# A helical minibinder against a YceI family protein

The binder covered a loop-rich patch on a YceI family protein from Flavobacteriaceae, where exposed aromatic and aliphatic side chains lay among backbone groups, charged residues and short helical segments. All structures and outcomes here came from computation, and none was measured in an experiment.

Target sequence: MKRIVIALLLVSLSISTLNAQNNFTIDTEQSVINWNSSMLFSFGGHYGTVKFKEGYLESDKGYITGGRFTVDMNTIINTDGEFSQNLVDHLKNDDFFDVEVYPTSTLVITKAKYMDNGKIHMDGDLTIKGITESIRFEALVENEFSMMGNDRKLVTKFKIDRTKWNIMYGAKSIIDIKDYAISDAIEFEVELFY

Starting binder sequence: SEEITEEDDAMISNIASMIVFSLDPLNAMPDEKKEKKEKIRDEMLEFIKDVKDKLSKKKLEKLKEKAKKRGLLDFLKKDNDIVKEIANAVLAL

The two are predicted to dock like this:
């Protein structure tokens, strides 16, 4: 009787812990954040990468319910040409990301809604340069080939209005000279492995 | 009036940054991209002309001051005629 009660308690405890919210720590080495922005004049596209410092997805009963991600702003690189170090130095300056003062950016997923087509509509609080603004984006879970499905990937592509985070370099709202302005959009393309 | 507003100062600072920080990638651009370098030069010179037409003499003096503070004069020492031409165009405002 005493051994059966202990076994039932251990099973009950195991069942309770299986129903708890699960956190999936992201693979910061495999995960990729691509950014794309306009350049002034005909330099062409301006693009590169930045790395996650850390993060996790929150899940309940197999559904993503939230997450928290920290980006190491010191890892910004430019990949669009041989002048990439000069550009990285500029992006780190107070005219742009001001990385010396704000070495990290964060995203906190506040809402996740699964759609019939398998896409997830997400709301999140994005903090850049110490300024937090809500964003909405669409994500998809893709399964990579693996032996036991441990190579899951969340993919998303979205744009932000950088002026909401006080990134005002070449912004139309400040430059009132003909059509000389950089687009306020920064595009992100993220492959998040977990 | 002699007054440069906070909004004017922000615009002038932004213009100075747009010019001077564009000179770095232009200076680093390889010679096989000569046509692209010349196109960008022409765009930057047109921008500087439009800035001259838009801003008062007092604001243009402030712009030159801010551009020098950002390292405009260093480009006069580069072995690159395109960036020298642009730097001189700013100094001539």
């Amino acid at each position: 009787m005493k051994r059966i009660v202990i076994a039932l308690l251990l099973v009950s405890l195991s069942i309770s812990t299986l129903n708890a919210q699960n956190n999936f720590t992201i693979d910061t080495e495999q995960s990729v954040i691509n950014w794309n922005s306009s350049m002034l004049f005909s330099f062409g596209g301006h693009y590169g990468t930045v790395k996650f410092k850390e993060g996790y997805l929150e899940s309940d009963k197999g559904y993503i319910t939230g997450g928290r991600f920290t980006v190491d702003m010191n890892t910004i690189i430019n990949t669009d040409g041989e002048f990439s170090q000069n550009l990285v130095d500029h992006l780190k300056n107070d005219d742009f990301f001001d990385v010396e003062v704000y070495p990290t950016s964060t995203l906190v997923i506040t809402k996740a809604k699964y759609m019939d087509n398998g896409k997830i509509h997400m709301d999140g609080d994005l903090t850049i340069k110490g300024i937090t603004e809500s964003i909405r984006f669409e994500a998809l879970v893709e399964n990579e080939f693996s032996m036991m499905g441990n190579d899951r990937k969340l993919v998303t592509k979205f744009k932000i209005d950088r002026t909401k985070w006080n990134i005002m370099y070449g912004a139309k709202s400040i430059i009132d000279i003909k059509d000389y302005a950089i687009s306020d959009a920064i595009e992100f393309e993220v492959e998040l492995f977990y | 009036s002699e007054e440069i507003t906070e909004e004017d100062d922000a615009m002038i600072s932004n213009i100075a940054s747009m010019i001077v920080f564009s000179l770095d990638p232009l200076n680093a651009m390889p010679d096989e991209k000569k046509e692209k370098k010349e196109k960008i030069r022409d765009e930057m010179l047109e921008f500087i002309k439009d800035v001259k037409d838009k801003l008062s003499k007092k604001k243009l003096e402030k712009l030159k001051e801010k551009a020098k503070k950002r390292g405009l004069l260093d480009f006069l020492k580069k072995d690159n005629d395109i960036v020298k031409e642009i730097a001189n165009a700013v100094l001539a405002l």

Each trial made one or more replacements in the reference, meaning the best design so far, and was compared with it. Below, "position" always refers to the binder, while residues written like F43 belong to the target.

## The two contact helices

Trial 1 combined N to Q at position 14 with F to H at position 47. The asparagine had hydrogen-bonded to the backbone of M168 and G170 and touched Y169, I174 and I175, while the phenylalanine had rested on F41 and Y180. The result was expected to be a much weaker binder. No reliable pose emerged, so new contacts could not be read. A longer amide may have missed the backbone, or histidine may have been too polar for its aromatic neighbours.

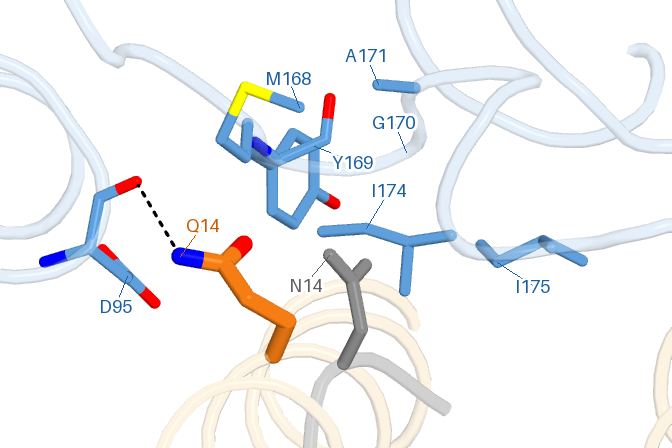
N to Q at position 14 near M168, Y169, G170, I174 and I175, with the old side chain gray, the new one orange and target residues blue. The close-ups each come from a single predicted structure, whose polar contacts are dashed; the text counts only contacts that most of the models share.

Trial 2 changed L to F at position 26, A to S at position 28 and F to L at position 47. The old residues had touched F43, F83 and the F41/Y180 pair, respectively. A weaker binder was predicted. Those contacts survived, with serine adding E82 and leucine adding I177 and a backbone hydrogen bond to Y180. However, position 50 lost its salt bridge to K178, a possible cost that could not be assigned to any one replacement.

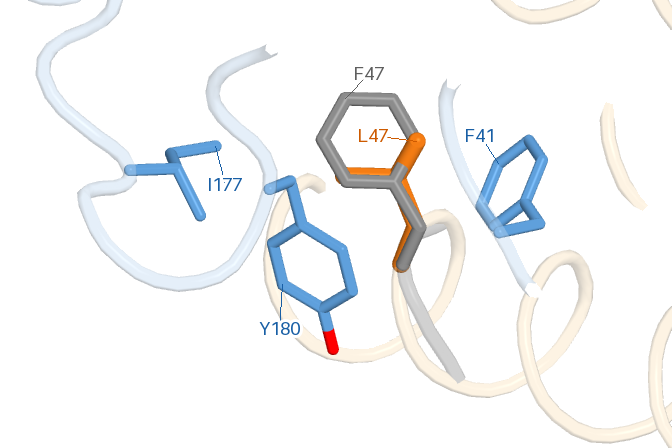
F to L at position 47, with F41, I177 and Y180.

Trial 3 tested M to K at position 11, where methionine had leaned on I174. Predicted binding stayed about the same. Lysine also touched I174, its hydrocarbon stem presumably standing in for methionine. The starting design remained the reference.

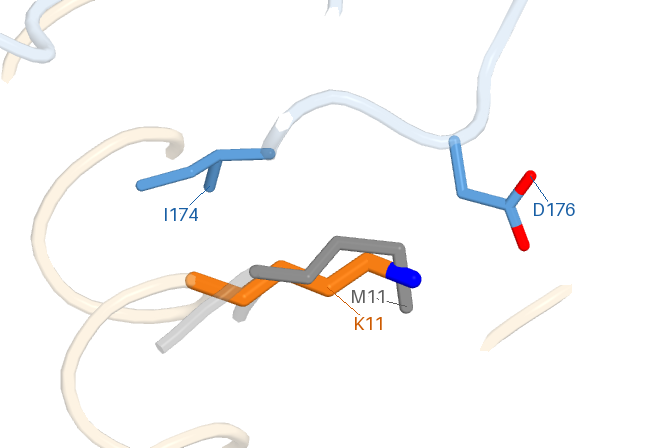
M to K at position 11, beside I174 and D176.

## The first helix opposite F43, F83 and N86

Trial 4 isolated L to F at position 26, a contact with F43. This design was expected to bind more weakly. The ring still met F43, but position 36 lost its hydrogen bond to that residue's backbone. The extra bulk may have disturbed the fit against the loop, and could also explain the outcome of trial 2.

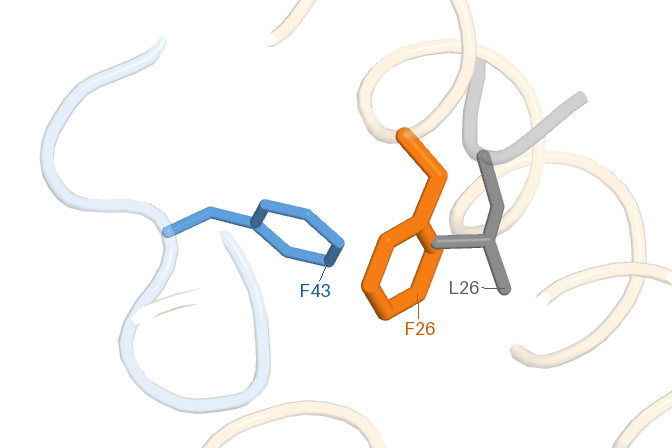
L to F at position 26, next to F43.

In trial 5 the replacement was D to S at position 24, which had lain against N86. Expected binding was essentially unchanged. Serine kept the contact, suggesting that the negative charge contributed little.

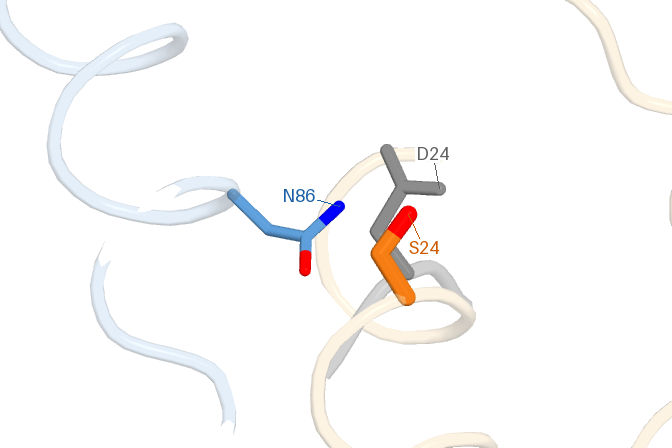
D to S at position 24, with N86.

Trial 6 made P to L at position 25, where proline had sat against F43 and F83. It was expected to be a stronger binder and became the reference. Leucine kept both contacts and reached M39. Position 21 also gained L87 and Y169, and position 36 formed a salt bridge with E82, although position 24 left N86. Leucine probably filled this hydrophobic spot better while restoring the helical backbone NH that proline lacks.

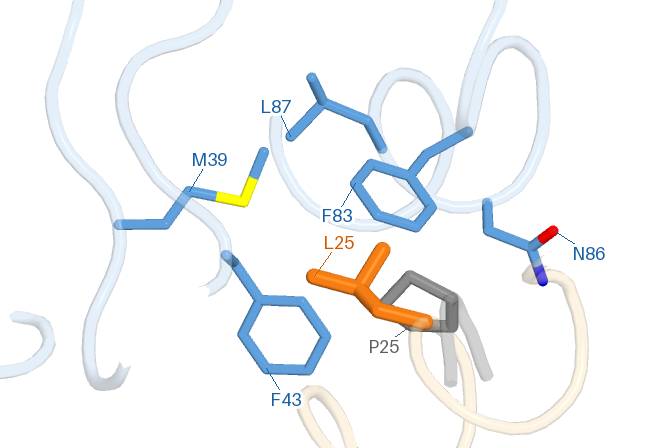
P to L at position 25, among M39, F43, F83, N86 and L87.

## The sites around I174, H90 and Y180

Trial 7 brought together E to K at position 7, M to K at position 11 and V to N at position 20. Of the old residues, only the methionine had a steady partner, I174. The prediction was a stronger binder, and all three replacements entered the reference. Lysine at position 11 touched I174 and I177 and hydrogen-bonded to the I175 backbone, while the other two made no lasting contact. That bond may have helped, but the same lysine had been neutral alone in trial 3, so the credit stayed with the combination.

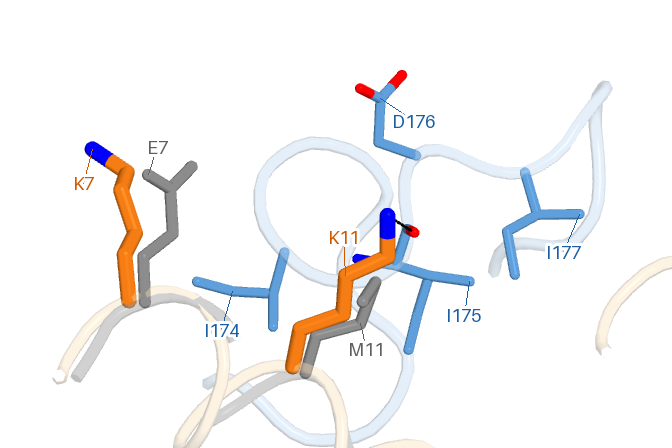
M to K at position 11 and E to K at position 7, with I174, I175, D176 and I177.

Trial 8 paired F to L at position 21 with F to T at position 47. The first ring had contacted M39, L87, H90 and Y169. The second had lain on F41 and Y180, with a backbone hydrogen bond to Y180. Expected binding fell sharply. Leucine retained only H90 and Y169, threonine only F41, and position 50 lost its polar bonds to K178 and Y180. Shrinking both side chains probably left hydrophobic surface poorly covered.

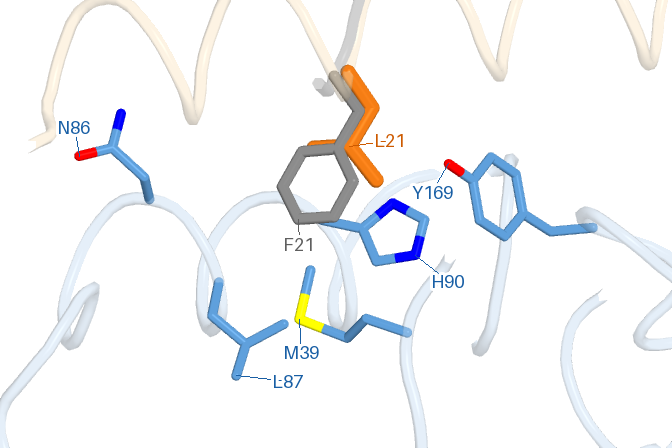
F to L at position 21, with M39, N86, L87, H90 and Y169.

## The second helix along F41 and S42

Trial 9 changed K to R at position 33 and E to K at position 43. The lysine had formed a salt bridge with E82. The glutamate had touched F41 and S42, hydrogen-bonding to both the side chain and backbone of S42. This was expected to be a weaker binder. Arginine preserved the bridge, but the new lysine kept only F41, and position 50 lost K178. The likelier cause lay at position 43, since a charged amine cannot accept hydrogen bonds as a carboxylate does.

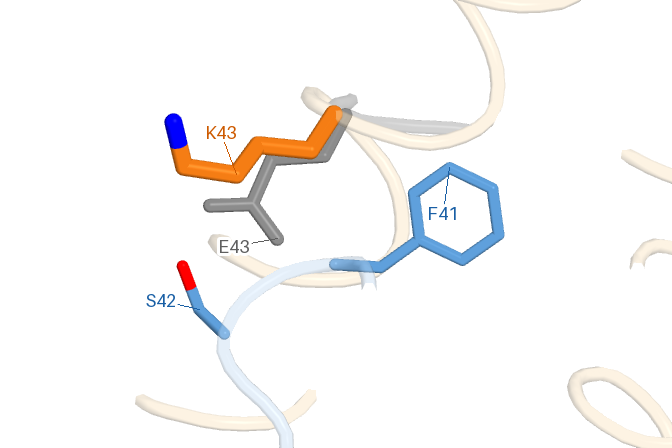
E to K at position 43, beside F41 and S42.

Trial 10 combined P to V at position 30, E to T at position 43 and R to Q at position 70. The proline had no steady partner, the glutamate had held F41 and S42, and the arginine, on the third helix, had paired with D95. A much weaker binder was predicted. Threonine touched F41 and Y180 and bonded to S42, though no longer to its backbone. Neither valine nor glutamine engaged the target, and position 33 lost its E82 bridge. These polar losses may have added up.

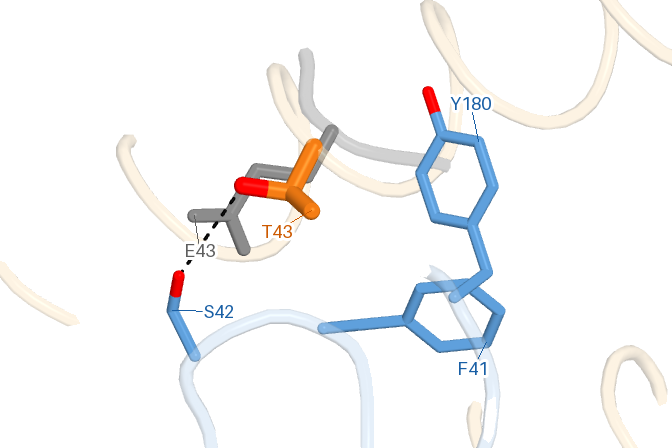
E to T at position 43, with F41, S42 and Y180.

Trial 11 was I to K at position 40, where isoleucine had nestled against S42 and F43. The modelled binding weakened. Lysine touched F43 and hydrogen-bonded to the backbone of F41 and S42, but position 39 lost S42 and position 43 lost its bond to the S42 backbone. The new bonds apparently did not repay the disruption of their neighbours.

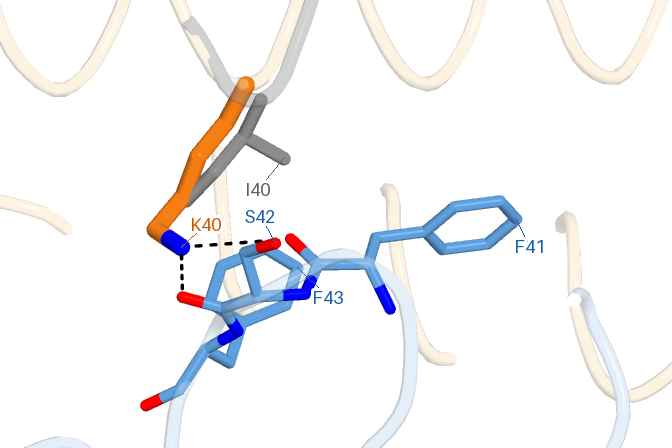
I to K at position 40, against F41, S42 and F43.

Trial 12 made E to D at position 43 and R to H at position 70, whose old residues had bonded to S42 and D95, respectively. The design was expected to be a far weaker binder. Aspartate preserved the hydrogen bonds to S42, though it packed less closely there, while histidine made no steady contact. As in trial 10, the D95 salt bridge vanished, which suggested that it mattered. Both trials also shortened position 43, however, so the effects could not be separated.

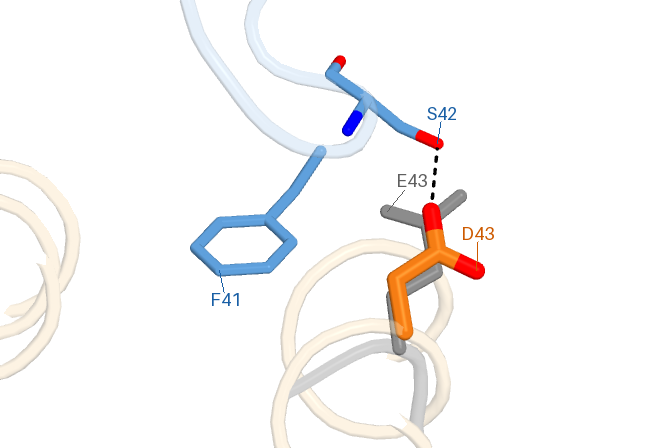
E to D at position 43, with F41 and S42.

## From D95 to Y180

Trial 13 tested S to W at position 17. Serine had hydrogen-bonded to D95 and touched Y169. A weaker binder was expected. Tryptophan contacted D95, Y169, G170 and I182, but the hydrogen bond disappeared and the methionine at position 18 lost Y169 and G170. The large ring probably crowded a site suited to a small polar group.

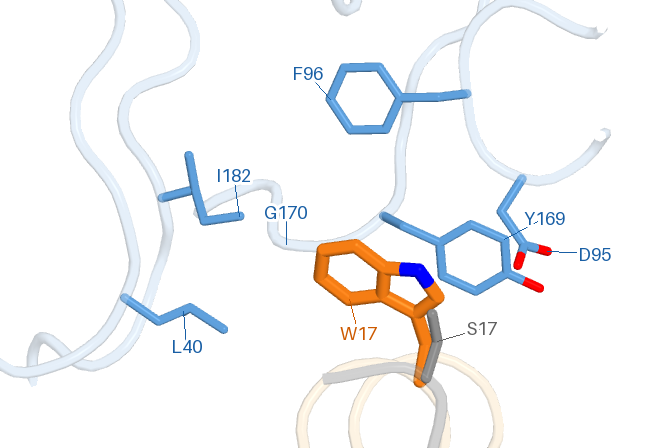
S to W at position 17, among L40, D95, F96, Y169, G170 and I182.

Trial 14 changed K to A at position 33, F to S at position 47 and D to E at position 50. The lysine had paired with E82, the ring had covered F41 and Y180, and the aspartate had made a salt bridge to K178 and a hydrogen bond to Y180. Predicted binding was much weaker. Alanine had no steady contact, and serine still touched F41 and Y180, albeit with far less surface to offer. Glutamate shifted to I177 and the K178 backbone. The lost ring and salt bridges were all plausible causes.

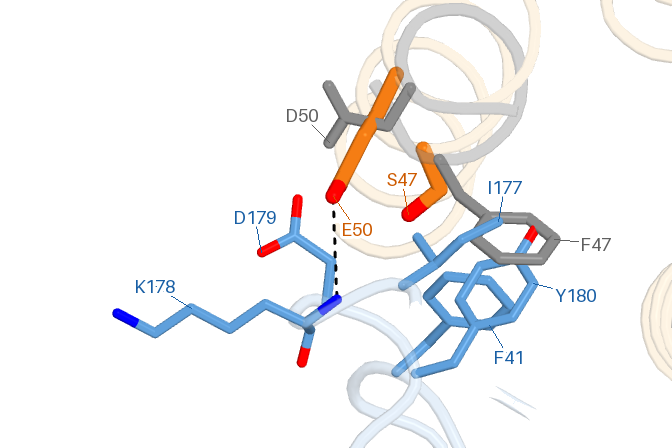
D to E at position 50 and F to S at position 47, with F41, I177, K178, D179 and Y180.

## The rim near D176, N86 and E82

Trial 15 combined A to D at position 28, K to E at position 54 and K to E at position 69. Alanine had only grazed N86, position 54 had touched I177 and bonded to the D176 backbone, and position 69 had no steady partner. The design was expected to bind about as well as the reference, which was kept. Aspartate hydrogen-bonded to N86, position 54 retained only I177, and position 69 stayed unengaged. Either these sites tolerated charge changes or small effects cancelled.

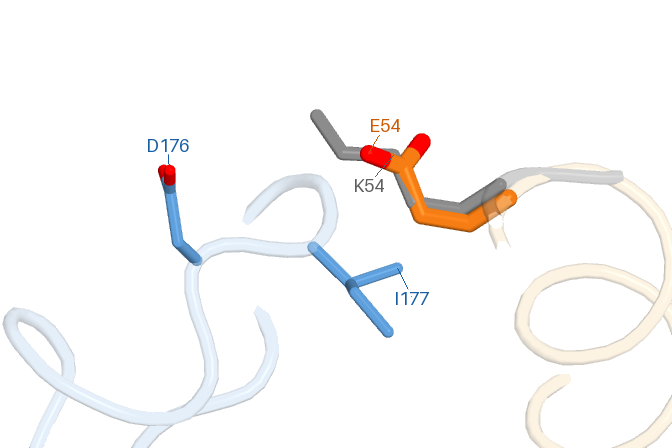
K to E at position 54, beside D176 and I177.

Trial 16 paired F to M at position 21 with K to E at position 54. The ring had met M39, L87, H90 and Y169, and the lysine D176 and I177. Expected binding showed no real change, so neither replacement was kept. Methionine held all the ring's partners but L87, glutamate stayed on I177, and position 24 gained a hydrogen bond to N86. A long, flexible hydrophobic chain seemed able to do much of the ring's work.

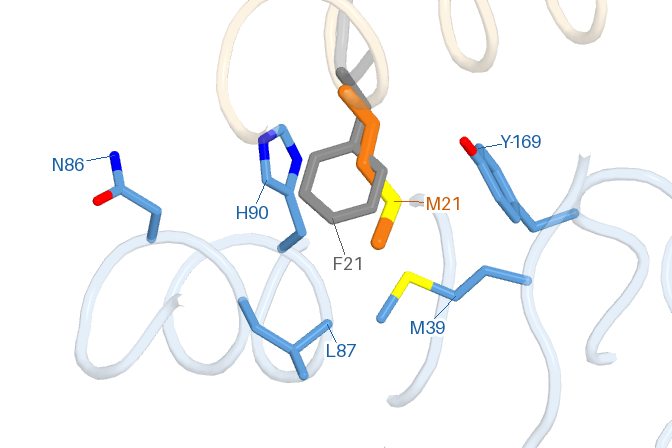
F to M at position 21, with M39, N86, L87, H90 and Y169.

Trial 17 made K to R at position 36 and K to S at position 54. The first lysine had by then only brushed S42 and F43, while the second had contacted I177 and the D176 backbone. This was expected to be a stronger binder, and it became the reference. Arginine hydrogen-bonded to the backbone of S42 and F43 and formed a salt bridge with E82, while serine kept only I177. The guanidinium group, which can serve several acceptors at once, was the likelier contributor, though it was never tested alone.

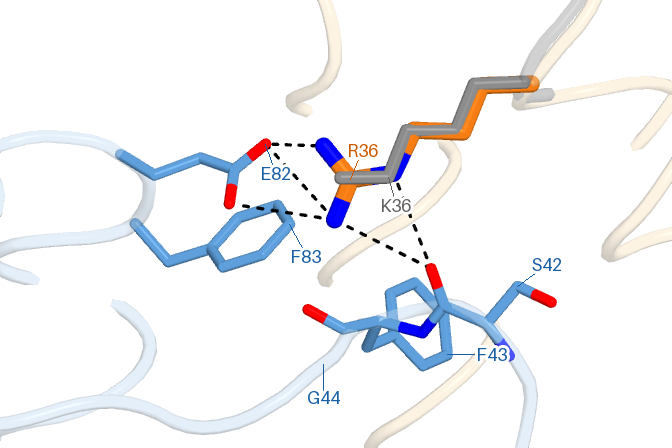
K to R at position 36, with S42, F43, G44, E82 and F83.

## The whole interface

The best design came from trial 17 and also carried the replacements from trials 6 and 7. Its interface was modelled with confidence, and it was expected to be a much stronger binder than the starting design.

Final binder sequence: SEEITEKDDAKISNIASMINFSLDLLNAMPDEKKERKEKIRDEMLEFIKDVKDSLSKKKLEKLKEKAKKRGLLDFLKKDNDIVKEIANAVLAL

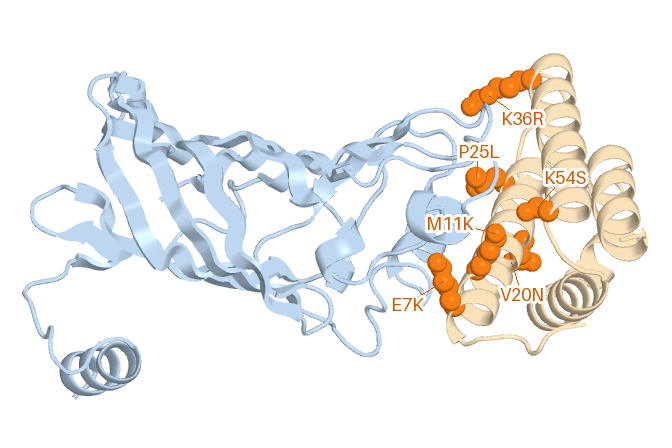
The final complex, with the target pale blue, the binder pale orange and the side chains that differ from the start as orange spheres.

The predictions favored a hydrophobic centre over M39, F41, F43, F83, Y169 and Y180. That meant leucine at positions 25 and 26, isoleucine at 40, phenylalanine or methionine at 21, and phenylalanine at 47, although 47 was only ever replaced alongside other positions. The methionines at 18, 29 and 44 also contributed contacts but were never varied.

Around that centre, the predictions favored polar groups of the right reach. Serine at position 17 and arginine at 70 addressed D95, glutamate at 43 held S42, and aspartate at 50 met K178 and Y180. Asparagine at 14, lysine at 11 and arginine at 36 bonded to the target's backbone, with 36 and the lysine at 33 also pairing with E82. Apart from position 17, these preferences rested on combined replacements. Positions 24 and 54 appeared permissive.

The predictions argued against proline at position 25, bulky rings at 17 or 26, and lysine at 40. Less directly, they disfavored small or polar residues at 47 and giving up the glutamate at 43 or the arginine at 70.